Shaping a minibinder against a SleB domain protein

The target is a cell wall hydrolase SleB domain-containing protein from Opitutus sp. ER46: MSCLHAGAIPYIVPPETPQTFSPTRPSSIAAPSILVSIPKYELSDADRQTIAACLILEAASQGDFGMRAVMSVIRNRARELPELFVPTVMKGKQFSALNSVTSGRESLRRLVARAQRDRMWPVALRIVDEAAGPKWHDPTGGATHYTRTGERTTWTRSLARTTTIGRHAFYR

The starting binder has 77 residues: MADDIEFTVDELLDLLDEIGEDSPVVRRFRRKLERIRRLAAEGNEEEARRIARSGDGDREMRRLRNRLRRAYERRQQ

Computed backbone of the complex, before any changes:
Amino acid sequence: MSCLHAGAIPYIVPPETPQTFSPTRPSSIAAPSILVSIPKYELSDADRQTIAACLILEAASQGDFGMRAVMSVIRNRARELPELFVPTVMKGKQFSALNSVTSGRESLRRLVARAQRDRMWPVALRIVDEAAGPKWHDPTGGATHYTRTGERTTWTRSLARTTTIGRHAFYR
Amino acid sequence: MADDIEFTVDELLDLLDEIGEDSPVVRRFRRKLERIRRLAAEGNEEEARRIARSGDGDREMRRLRNRLRRAYERRQQ
Repeated sequence: MSCLHAGAIPYIVPPETPQTFSPTRPSSIAAPSILVSIPKYELSDADRQTIAACLILEAASQGDFGMRAVMSVIRNRARELPELFVPTVMKGKQFSALNSVTSGRESLRRLVARAQRDRMWPVALRIVDEAAGPKWHDPTGGATHYTRTGERTTWTRSLARTTTIGRHAFYR
Repeated sequence: MADDIEFTVDELLDLLDEIGEDSPVVRRFRRKLERIRRLAAEGNEEEARRIARSGDGDREMRRLRNRLRRAYERRQQ
């Protein structure tokens, strides 16, 4: 090779051709960012069954909508974090349906077995799975408490009534 | 993974600011994210990616990351 290409690279003299100007905007091309992957949280099957059993025993007689209302209270108390669903329902006397387990009178396995026999069991599991997911409609107005309609407790005076669904009055 | 969400470091820092919590787990995660960003800015992208892929065996850290993902998902509604 006797010589290098001397063409346009060392050539600095401006071209004779006029340029069409576009408005100049600052070029702000960010370097590609490093990505951090966060997997979807999945409830364990044991956790799913525990929460579904709570829904059955609290509100199966009130159907899908009644169980969704109770699930909304669980979600609200758990700050919408599915990993907190079971600790929330198992915190002493929070949900009366689980009092037999938290008092030691009944194993959780037996309670779940009782709830599984209810015809609404598949509906309860679906509700739990939806509540653990990204989209949820809360029909309770953000309720964190409920009681049977017509009951009064000391806390009902300190909380705002939000709605009634089925046989439950909801408060926040 | 079909259900994973990938975030930039800056997106996660923004989400941390949004939750507004000042806790040891939040400070630890913020330091990890800032280290990743620093390594990337220095041109050490392979090490930055290695750290970004490092697992979280710690329950508190897993809970924090799940909270950030949910905050993001709520914005998309």

The site includes a target strand, Leu35 to Ile38, its flanking loops, and a patch around Leu81. Binder Ile5 and Phe7 pair with that strand through backbone hydrogen bonds, while the binder's fourth helix reaches the patch. All structures and binding effects here are computed, not measured. Each step makes replacements in the baseline, the best binder so far.

What is the expected affinity change for I5V/E73K? A decrease. No reliable pose emerges, so new contacts cannot explain it. Valine shortens the binder residue paired with target Ile38, and lysine reverses a charge beside target Pro134. Either could be responsible.

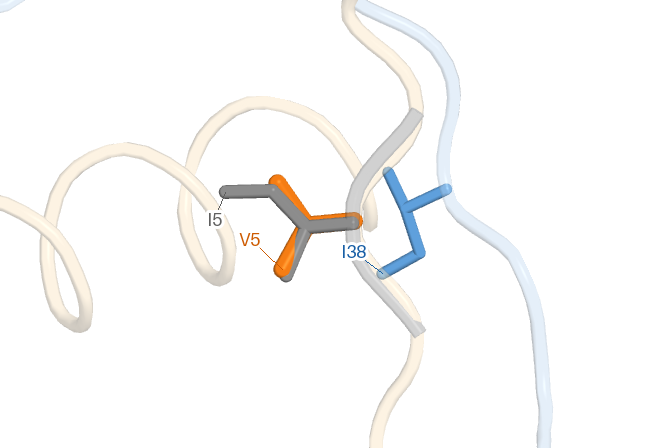
I5V near target Ile38, overlaid on the earlier pose, with the old side chain gray, the new one orange and target residues blue. Dashes in these pictures mark polar contacts in a single prediction; the discussion ignores those that don't recur across predictions.

Is L12F/E45A predicted to be enhancing, neutral or detrimental? Detrimental, again without a dependable pose. Binder Leu12 rests on target Val36, where a ring may be too bulky, but the loss of Glu45, which grazes target Ile34, could also matter.

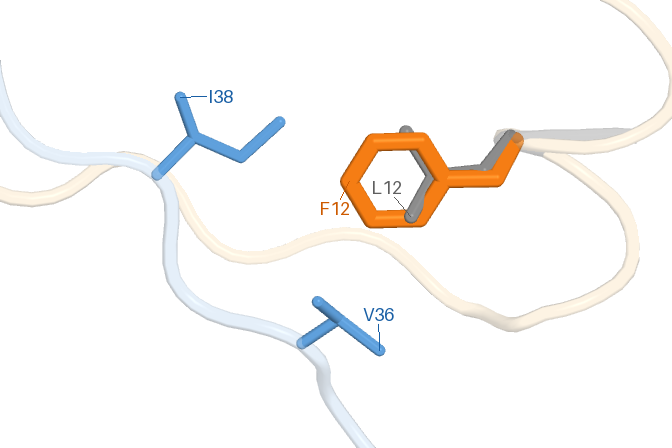
L12F overlaid on the earlier pose, with target Val36 and Ile38.

What does I5G/A40Y predict for target engagement? Probably weaker engagement. The complex becomes uncertain. Glycine may loosen the binder strand that pairs with target Ile38, or tyrosine may crowd target Ile34, which Ala40 only brushes.

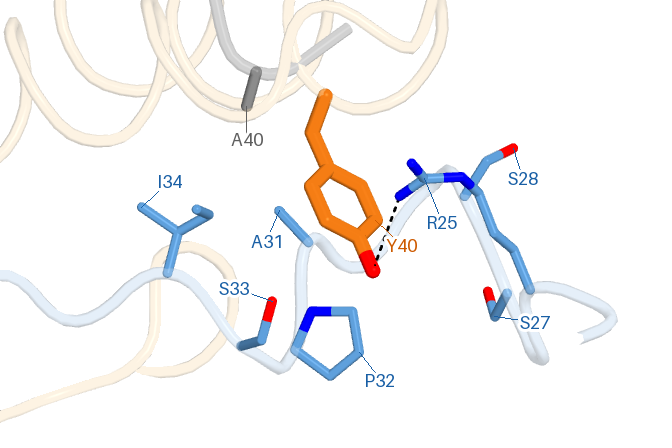
A40Y beside the target stretch that includes Pro32, Ser33 and Ile34.

Would R65Q/N66W disrupt binding? No, predicted binding looks undisturbed. Binder Gln65 still lies against target Ile38, and Trp66 keeps target Tyr41 while adding Leu81. Binder Arg67 loses Leu81, however, so contacts may simply be traded. The baseline stays.

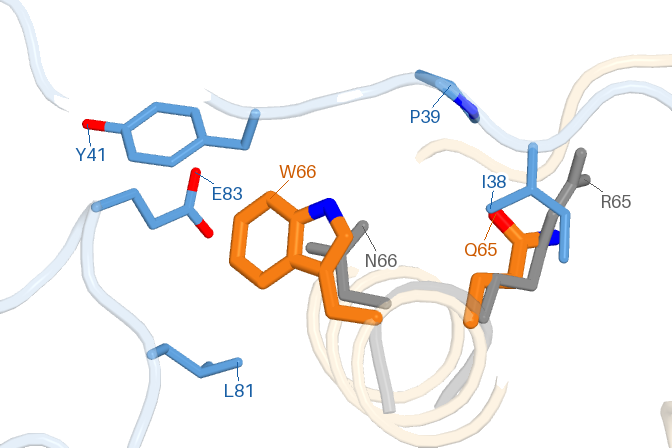
R65Q/N66W with target Ile38, Tyr41 and Leu81, the old binder overlaid on the new pose.

Does the F7D variant hold the target more tightly? Seemingly not; its modelled grip loosens, and its placement is unclear. Binder Phe7 bonds to the backbone of target Val36 and covers Ile38. Aspartate favors strands less and probably puts a charge against this nonpolar surface.

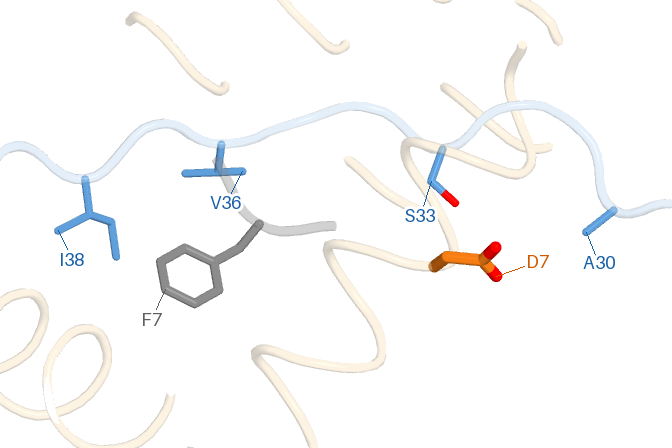
F7D overlaid on the earlier pose, with target Val36 and Ile38.

How is affinity expected to change with D4P/N66G? It rises greatly, and both replacements enter the baseline. Binder Pro4 rests on target Ser37, whose hydrogen bond passes from binder Asp4 to Glu6. Gly66 gives up target Tyr41, and binder Glu21 gains a salt bridge to target Arg79. Proline may steady the approach to the strand, and glycine may let the helix settle, but their shares are unknown.

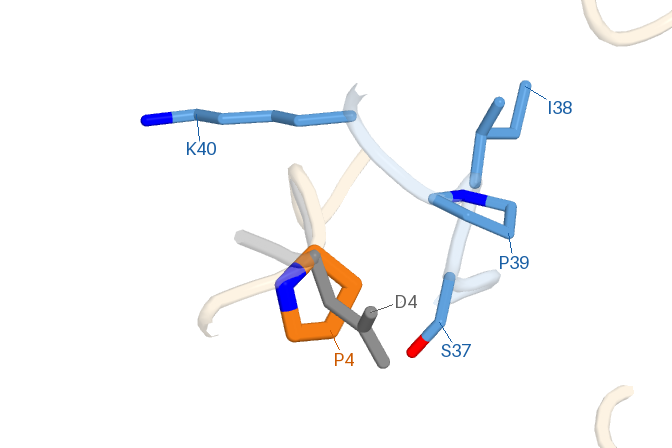
D4P with target Ser37 to Lys40, the old binder overlaid on the new pose.

How would the model classify R70A/A71L? As enhancing, so both are carried forward. Binder Arg70 makes hydrogen bonds to the target backbone at Glu80, Ala132 and Gly133, but sits near the like charge of target Arg75. Ala70 sheds both the bonds and the repulsion, while Leu71 has no lasting target contact. The pose shifts: binder Arg63 reaches target Tyr41 and forms a salt bridge with Asp47, and binder Leu12 gains target Ile38. This reseating may explain the gain.

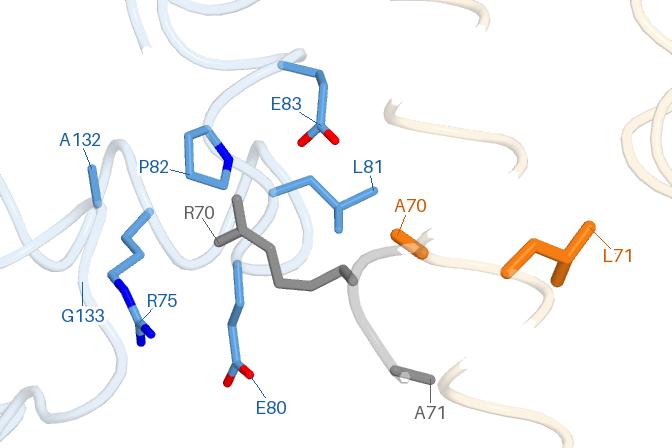
R70A/A71L with target Arg75, Glu80 to Glu83, Ala132 and Gly133.

What is the predicted consequence of A52N/R69W? Probably much weaker engagement, with no trustworthy pose. Binder Arg69 bonds to the backbone of target Ile38 and lies along Pro39 and Lys40, a reach that rigid tryptophan may not reproduce. Asparagine also adds polar bulk where binder Ala52 skims target Ile34 to Val36.

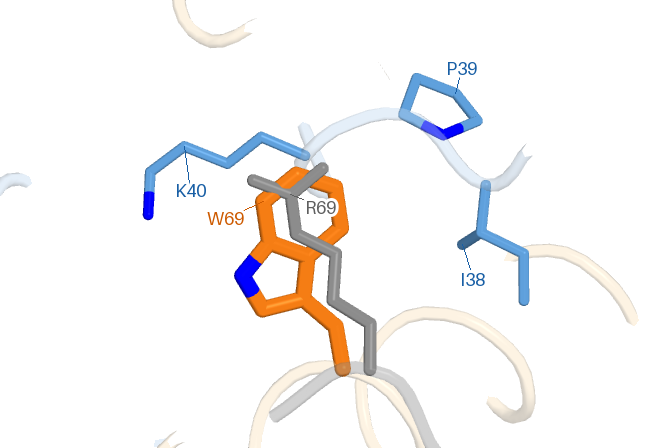
R69W overlaid on the earlier pose, with target Ile38, Pro39 and Lys40.

Would L12T disrupt binding? Yes, severely in the prediction, which finds no settled pose. Binder Leu12 now covers target Val36 and Ile38, and threonine is probably too short and polar to do so. The earlier phenylalanine variant hints that size matters too, though it carried another replacement.

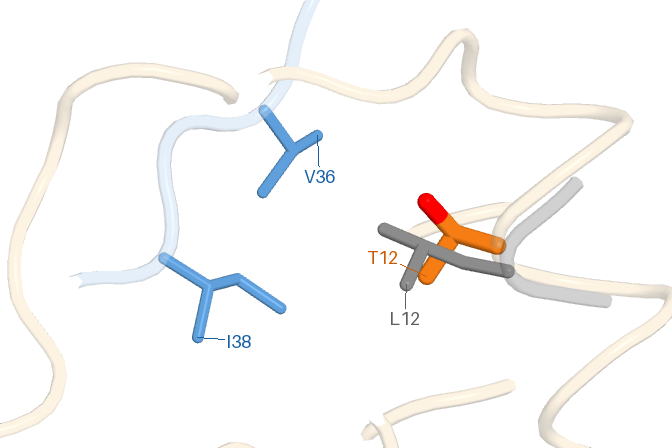
L12T overlaid on the earlier pose, with target Val36 and Ile38.

Does P4Y/A70F give a tighter hold? Seemingly not; the computed grip loosens sharply. Binder Tyr4 lies on target Ser37 and Pro39, and Phe70 on target Glu80, Pro82 and Gly133. Yet binder Arg63 loses target Tyr41 and Asp47. The added bulk may undo the favorable seating, though neither ring is tested alone.

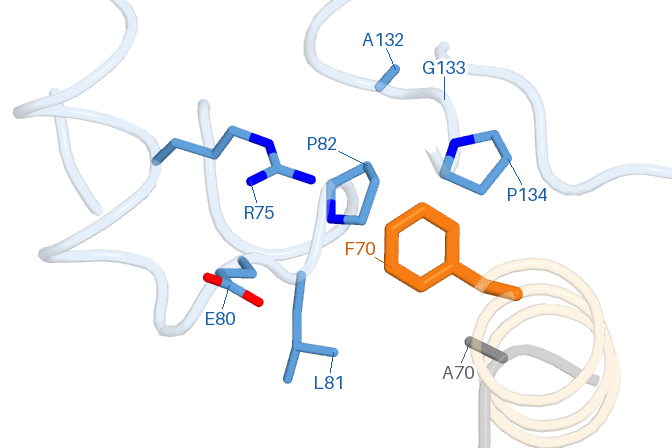
A70F with target Glu80, Pro82 and Gly133.

What affinity change is expected for T8V? A large decrease, and the pose becomes unreliable. Binder Thr8 sits against target Ser33. Valine has a similar shape but no hydroxyl, suggesting that polarity matters here, although the contacts alone do not explain so large an effect.

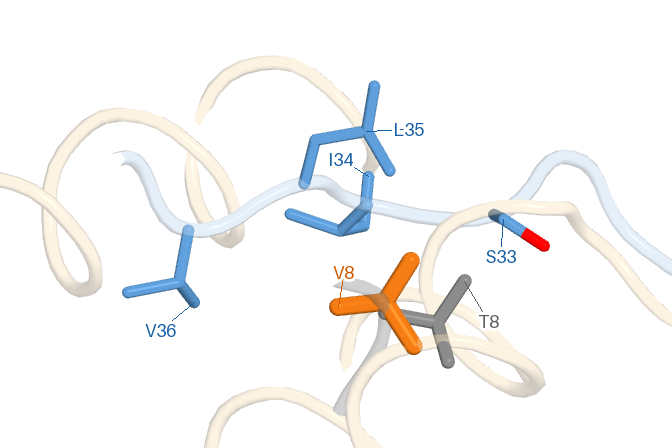
T8V overlaid on the earlier pose, with target Ser33 to Val36.

Is the computed effect of R67F enhancing, neutral or detrimental? Enhancing, and it joins the baseline. Binder Arg67 touches target Glu83 and Leu84, whereas Phe67 lies against Arg79, Leu81 and Leu84. An uncharged ring plausibly suits the two leucines and the hydrocarbon stem of the arginine. Binder Arg59 also gains target Ala46.

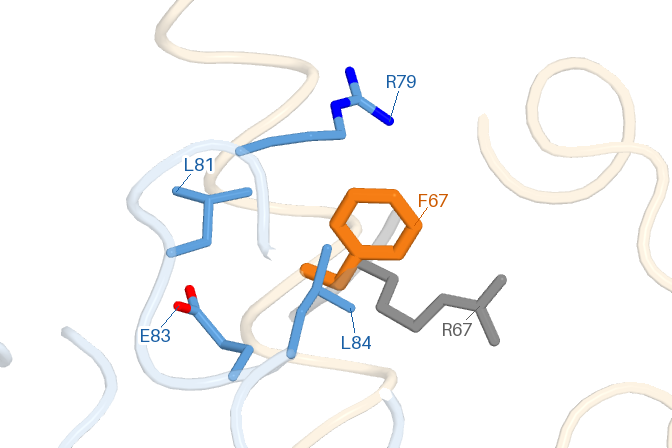
R67F with target Arg79, Leu81, Glu83 and Leu84.

What is predicted for engagement with R49Y/R65A? Probably no change, so the baseline stands. Binder Tyr49 keeps target Ile34 and adds a hydrogen bond to the Ser33 backbone. Ala65 still touches target Ile38 but loses arginine's bond to the Ser37 backbone. These changes may offset each other.

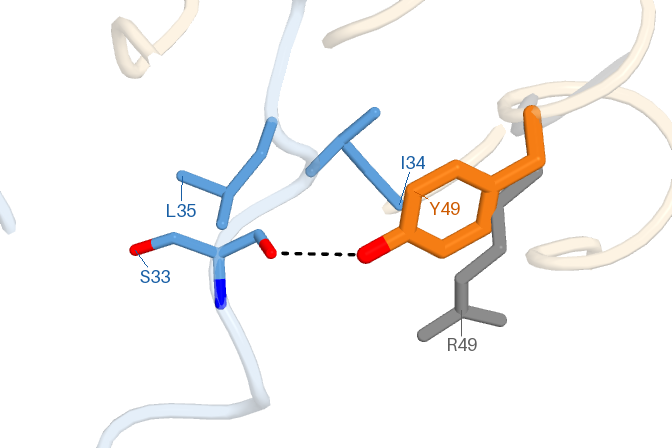
R49Y with target Ser33 to Leu35, the old binder overlaid on the new pose.

Would E6D/A40D disrupt binding? No, modelled binding stays about the same, and neither is kept. The shorter binder Asp6 retains target Leu35 and the hydrogen bond to Ser37, which may be enough. Binder Asp40 settles against target Ile34.

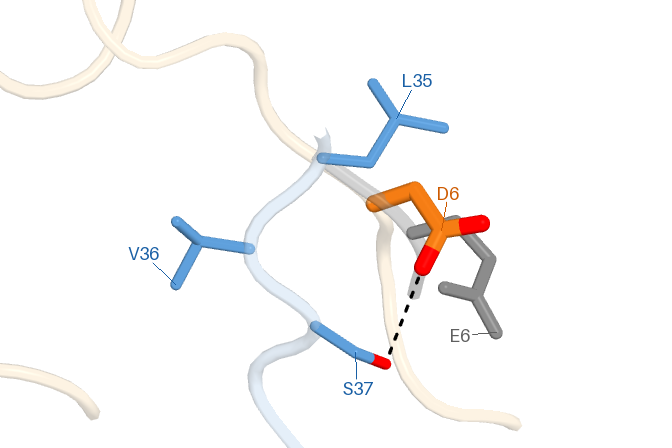
E6D with target Leu35, Val36 and Ser37.

Does the L33F/R63L variant hold on more tightly? Seemingly not; its predicted grip is far looser. Binder Phe33 gains packing on target Val36. Leu63 keeps target Tyr41 and meets Glu83, but loses Val86, Pro87 and the Asp47 salt bridge. That lost charge pairing is a plausible cause, though Phe33 may contribute.

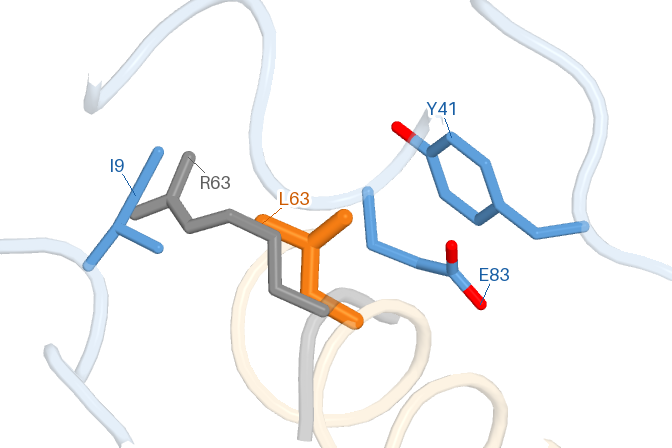
R63L with target Ile9, Tyr41 and Glu83, the old binder overlaid on the new pose.

The best design overall carries D4P/N66G/F67 through three accepted steps, namely D4P/N66G, R70A/A71L and R67F, and is predicted to bind far better than the start: MADPIEFTVDELLDLLDEIGEDSPVVRRFRRKLERIRRLAAEGNEEEARRIARSGDGDREMRRLRGFLRALYERRQQ

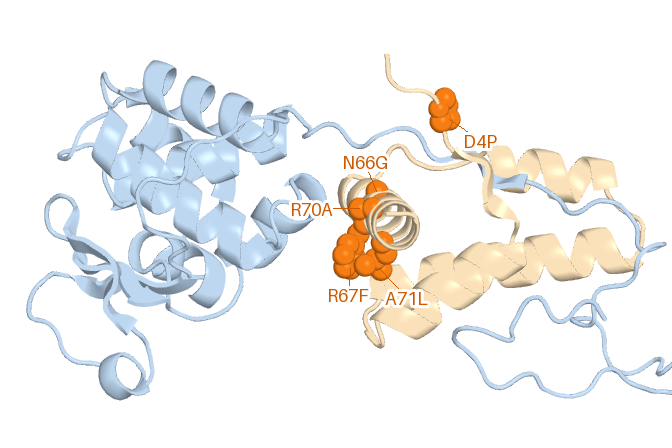
The final complex, with the target pale blue, the binder pale orange and side chains changed from the start as orange spheres.

For this target, the predictions favor a binder strand paired with target Val36 and Ile38, with Ile5 retained and nonpolar cover from Phe7 and Leu12. They favor threonine at binder position 8, an aromatic ring at 67 against target Leu81 and Leu84, and arginines at 63 and 69, reaching target Asp47 and the Ile38 backbone. Pro4 with Gly66, and Ala70 with Leu71, are supported as pairs, and the evidence for the arginines also comes from paired replacements. Binder positions 6, 49 and 65 appear more forgiving. The predictions argue against aspartate at 7, valine at 8, threonine at 12, and large rings at 4 and 70 together, even where such bulk adds contacts.